Interviewer: The target is a YCII-related domain-containing protein from Bdelloidea, with this sequence: MWTSSIIRPIVAQSSFCLSRMASTTAIAPKLHILHYDYVENVVEKRKPYREAHLAFINKQVESGNVILGGAAGNPPSEAFLIFRNLSSKQIEEVAQRDPYVVHGIARKYSVKPYMAVVGDDLLKNDLIKI

The starting antibody Fv, its heavy chain (HC) and light chain (LC) each numbered sequentially, is: VH: QVQLQESGPGLVKPSETLSLTCTVSGFSVKKSIVHWVRQAPGKGLEWLGVIEDPGNSAYNTPFTSRLTISVDTSKNQFSLKLSSVTAADTAVYYCARARRGSFDHWGQGTLVTVSS VL: EIVLTQSPDFQSVTPKEKVTITCRASQSVNRNLHWYQQKPDQSPKLLIKHASTLHSGIPSRFSGSGSGTDFTLTINSLEAEDAATYYCQQNTYYPWTFGQGTKLEIK

Designer: All structures and binding outcomes here are computed predictions, not measurements.

Interviewer: Is HC Glu52Ala better, worse or the same for binding?

Designer: Far worse than the starting design, by prediction. HC Glu52 hydrogen-bonds to target Ser63 and has a backbone hydrogen bond with target Lys59. With alanine, no reliable complex emerges, probably because a methyl group cannot supply the carboxylate's polar contacts.

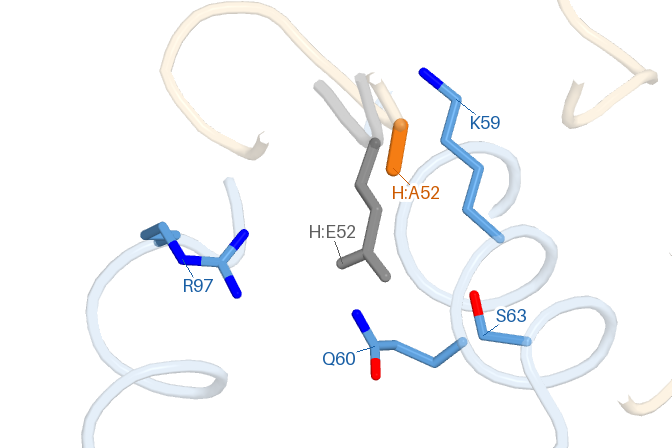
HC Glu52Ala is overlaid on the earlier pose, old side chain gray and new orange, with target Lys59, Gln60, Ser63 and Arg97 in blue. Each close-up shows one of several predicted models, with close polar atoms joined by dashes; the text goes by what most predictions agree on, which may be fewer bonds.

Interviewer: LC Asn30Asp: good idea or bad idea?

Designer: Good idea; predicted affinity rises, and this becomes the parent sequence. The asparagine only rests against target Lys30. Aspartate, similar in shape but negatively charged, keeps that contact and adds a salt bridge. Elsewhere, HC Arg100 trades contact with target Lys129 for a salt bridge to target Asp126.

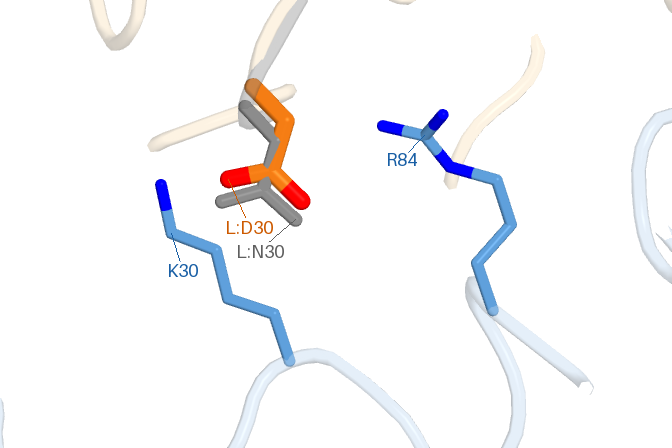
LC Asn30Asp is shown with target Lys30 and Arg84.

Interviewer: Is LC Trp96Ser likely to harm binding?

Designer: Yes, it is predicted to be very harmful. This CDR-L3 tryptophan lies against target Ser63, and the serine variant has no convincing bound arrangement. Removing the large ring plausibly leaves a hollow in the interface.

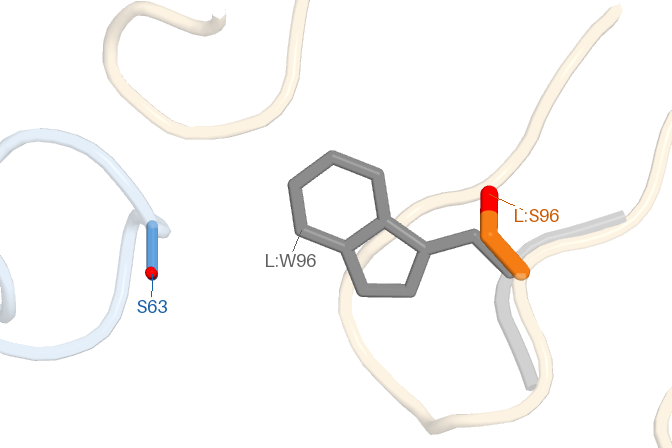
LC Trp96Ser is overlaid on the earlier pose beside target Ser63.

Interviewer: I only have budget for improvements. Does HC Lys30Ala + LC Tyr94His qualify?

Designer: It doesn't; modelled binding goes down. HC Lys30 has a backbone hydrogen bond with target Lys59, whereas alanine just grazes target Ala55 and Lys59. LC Tyr94 brushes target Ser63, while histidine makes no lasting contact. The binder also shifts, and neither replacement can be blamed alone.

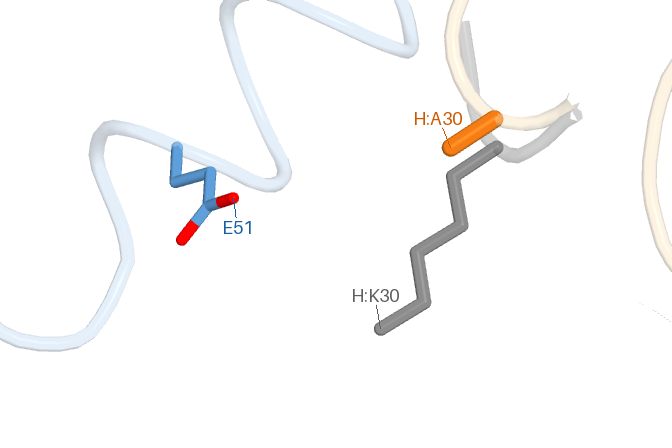
HC Lys30Ala is shown with target Glu51.

Interviewer: Is HC Gly101Ala better than the parent sequence, worse or the same?

Designer: Worse, as computed. This CDR-H3 position keeps its backbone-to-backbone hydrogen bond with target Glu62, but the binder moves. HC Glu52 loses a hydrogen bond to target Gln60, and LC Asn91 and LC Trp96 lose their hold on target Ser63. That suggests there is little room for an added methyl group.

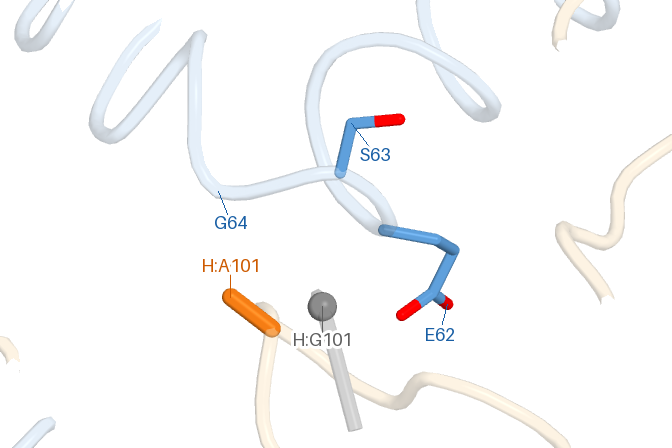
HC Gly101Ala is shown with target Glu62, Ser63 and Gly64.

Interviewer: Is LC Asp30Gln a good idea or a bad one?

Designer: A bad one; predicted binding drops. Neutral glutamine gives up the salt bridge and hardly reaches target Lys30, which supports a role for negative charge here. LC Asn32 gains a hydrogen bond to target Arg84, but HC Glu52 lets go of target Gln60, and HC Arg100 of target Asp126.

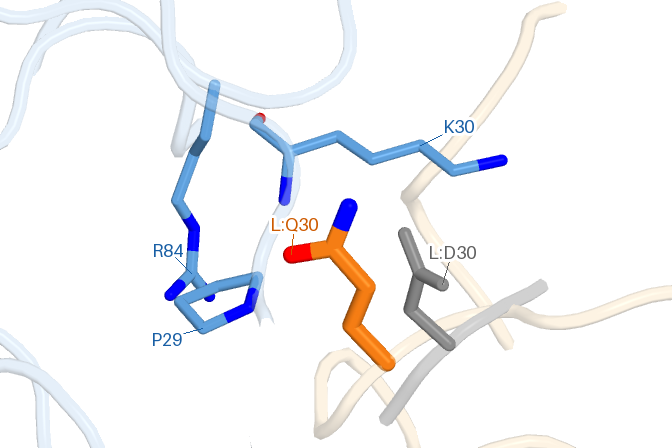
LC Asp30Gln is shown with target Pro29, Lys30 and Arg84.

Interviewer: Would you expect LC Asn32Asp to be harmful?

Designer: Yes, the expected loss is large. LC Asn32 hydrogen-bonds to target Asn85, and the aspartate variant cannot be placed with confidence. Unlike asparagine, a charged aspartate side chain cannot donate a hydrogen bond, which may matter more than any attraction to nearby target Arg84.

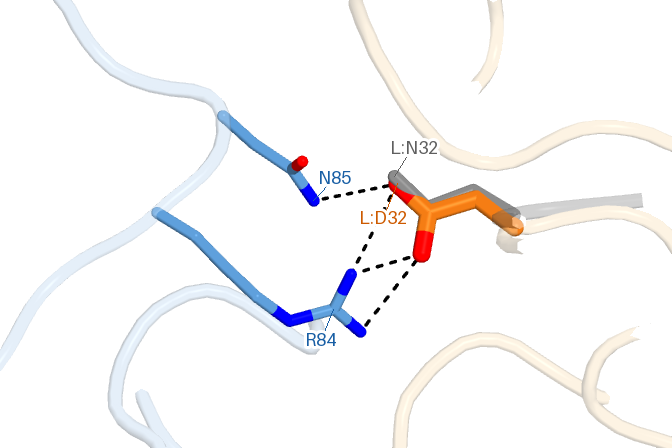
LC Asn32Asp is shown with target Arg84 and Asn85.

Interviewer: Does LC Asn91Leu earn a place in my budget?

Designer: It doesn't; computed binding falls sharply. LC Asn91 hydrogen-bonds to the backbone of target Ser63, and leucine yields no dependable complex. It is similar in size but nonpolar, so it probably leaves that backbone without a partner.

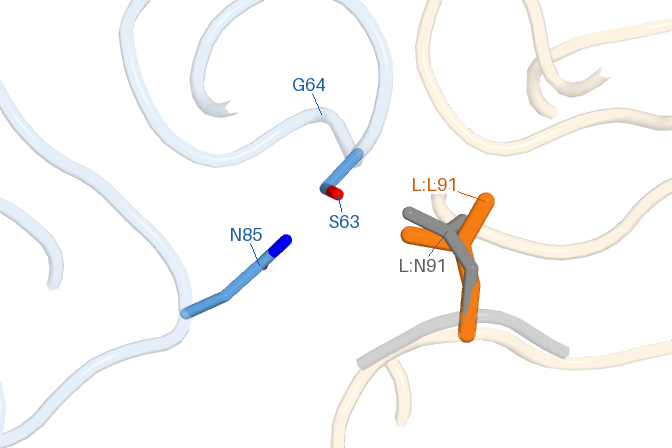
LC Asn91Leu is overlaid on the earlier pose near target Ser63, Gly64 and Asn85.

Interviewer: How does HC Asn56Phe compare with the parent sequence?

Designer: It is predicted to bind better and is carried forward. Both residues lie against target Arg97, but an aromatic ring may suit arginine's flat, charged end better. HC Asp53 also settles against that arginine, HC Arg100 gains a hydrogen bond to the backbone of target Ile128, and LC Asn32 gains one to target Arg84. HC Lys30 loses its backbone bond with target Lys59.

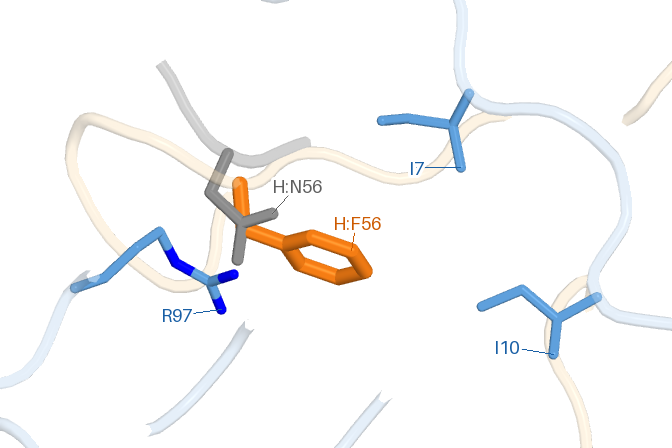
HC Asn56Phe is shown with target Ile7, Ile10 and Arg97, the old binder overlaid on the new pose.

Interviewer: What about HC Ile33Gly, good idea or bad?

Designer: Bad idea; modelled binding drops steeply. HC Ile33, in CDR-H1, presses against target Lys59, whose long hydrocarbon stem can suit a nonpolar neighbour. Glycine removes the side chain and may loosen the loop, and no trustworthy complex results.

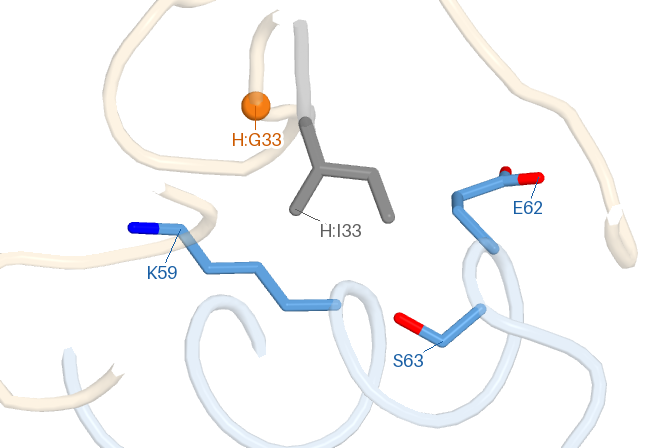
HC Ile33Gly is overlaid on the earlier pose near target Lys59, Glu62 and Ser63.

Interviewer: Is HC Ile33Ala likely to hurt?

Designer: Yes, severely, according to the prediction. Again the binder finds no clear position. Alanine lacks glycine's unusual flexibility, so lost bulk against target Lys59 is the likelier explanation for both rounds.

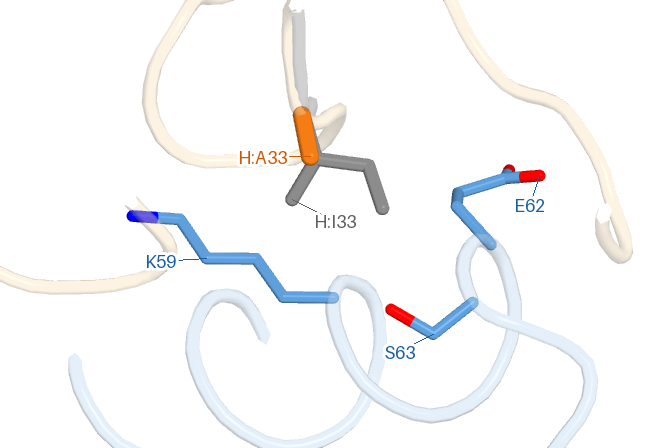
HC Ile33Ala is overlaid on the earlier pose near target Lys59, Glu62 and Ser63.

Interviewer: Does HC Gly101Pro qualify as an improvement?

Designer: It doesn't; predicted binding goes far down, with no credible bound structure. Proline lacks the amide hydrogen that glycine may donate to the backbone of target Glu62. Since alanine keeps that bond and still fares worse, crowding or backbone shape probably matters too.

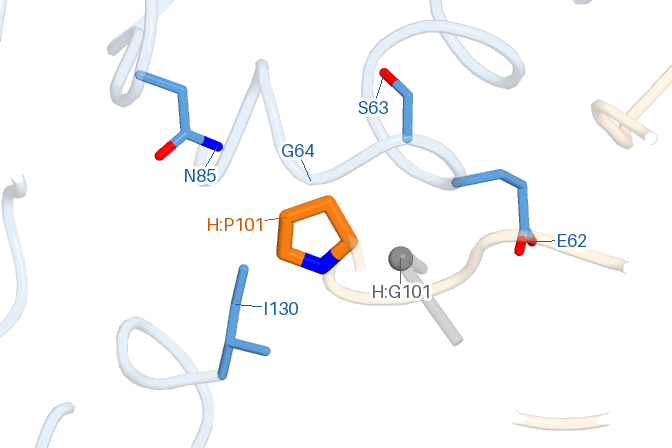
HC Gly101Pro is shown with target Glu62, Ser63, Gly64, Asn85 and Ile130.

Interviewer: Is HC Lys31Tyr + HC Arg99His better, worse or the same?

Designer: Better, by prediction, and both replacements join the parent sequence. HC Tyr31 keeps the lysine's contact with target Ala55 and its backbone hydrogen bond with target Asn58, and also reaches target Leu54, a nonpolar surface suited to a ring. HC His99 swaps the arginine's salt bridge to target Glu62 for a hydrogen bond and close contact. The binder shifts, HC Lys30 gains a salt bridge to target Glu51, and LC Asn32 loses its bond to target Arg84. This round cannot tell us which replacement earns the credit.

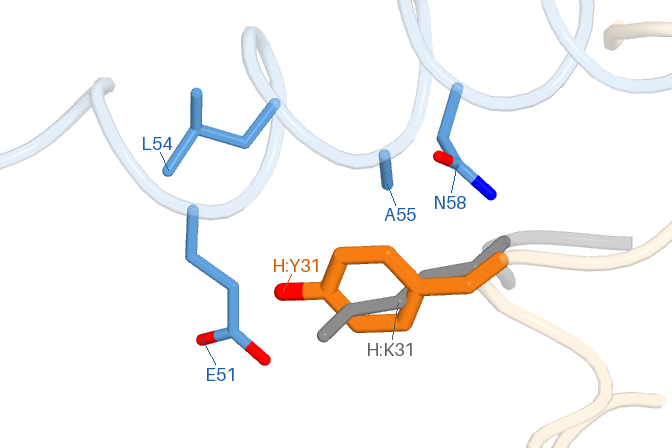
HC Lys31Tyr is shown with target Glu51, Leu54, Ala55 and Asn58.

Interviewer: HC Ala98Tyr: good idea or bad?

Designer: Bad idea; expected binding drops a long way. The alanine only skims target Glu62, and with tyrosine the bound arrangement becomes uncertain. A large ring may crowd the interface or distort CDR-H3, so light contact need not mean spare room.

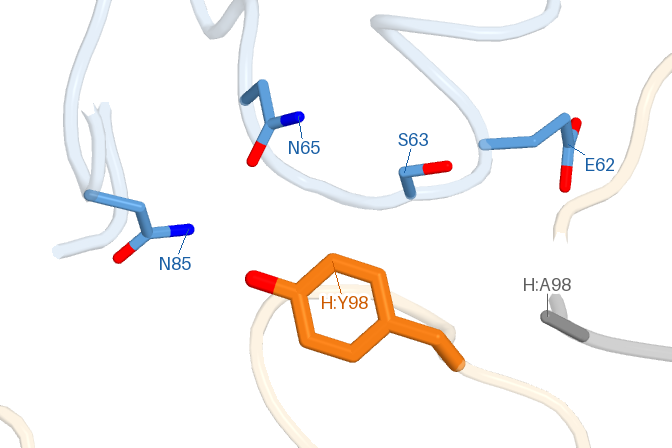
HC Ala98Tyr is shown with target Glu62, Ser63, Asn65 and Asn85.

Interviewer: Is LC Thr92Ser likely to be harmful?

Designer: No, it is predicted to be about neutral, and the parent sequence stays unchanged. Both residues make only glancing contact with target Asn85, so threonine's extra methyl group seems to contribute little.

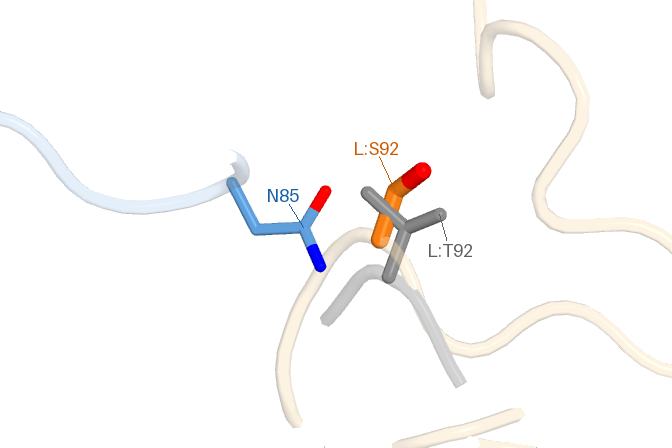
LC Thr92Ser is shown with target Asn85.

Interviewer: Which design comes out best overall?

Designer: The one carrying LC Asn30Asp + HC Asn56Phe + HC Lys31Tyr + HC Arg99His, which is predicted to bind far better than the start, with a confidently modelled interface. Its sequence is: VH: QVQLQESGPGLVKPSETLSLTCTVSGFSVKYSIVHWVRQAPGKGLEWLGVIEDPGFSAYNTPFTSRLTISVDTSKNQFSLKLSSVTAADTAVYYCARAHRGSFDHWGQGTLVTVSS VL: EIVLTQSPDFQSVTPKEKVTITCRASQSVDRNLHWYQQKPDQSPKLLIKHASTLHSGIPSRFSGSGSGTDFTLTINSLEAEDAATYYCQQNTYYPWTFGQGTKLEIK

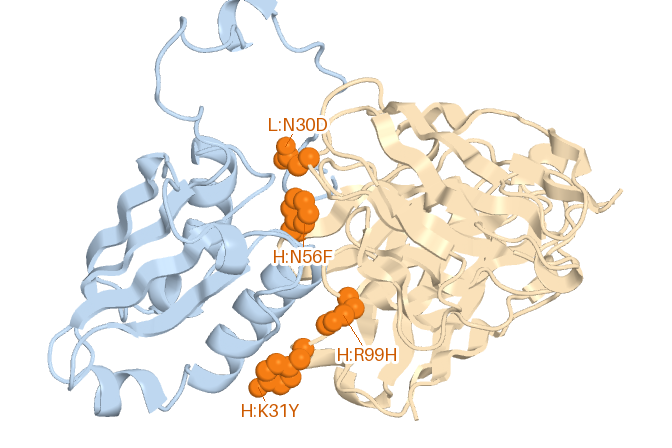
The whole final complex is shown with the target pale blue, the binder pale orange and the side chains that differ from the start as orange spheres.

Interviewer: So what does this target want from a binder?

Designer: The predictions favor a close fit around target Lys59, Glu62 and Ser63, at the end of a helix. That means a bulky nonpolar HC Ile33 against the lysine, and a tiny HC Gly101 meeting the glutamate backbone to backbone, as HC Arg100 also does. The serine takes hydrogen bonds from HC Glu52 and LC Asn91, with the large ring of LC Trp96 alongside.

Around that core, they favor a negative charge at LC position 30 for target Lys30, a neutral amide at LC position 32 for target Asn85, and an aromatic ring at HC position 56 for target Arg97, which also pairs with HC Asp53. HC Tyr31 and HC His99 are favored as a pair, the first covering target Leu54 and Ala55 and the second hydrogen-bonding to target Glu62.

They argue against shrinking HC Ile33 or LC Trp96, removing the polar groups of HC Glu52 or LC Asn91, making LC Asn32 acidic, and adding bulk at HC Ala98 or HC Gly101.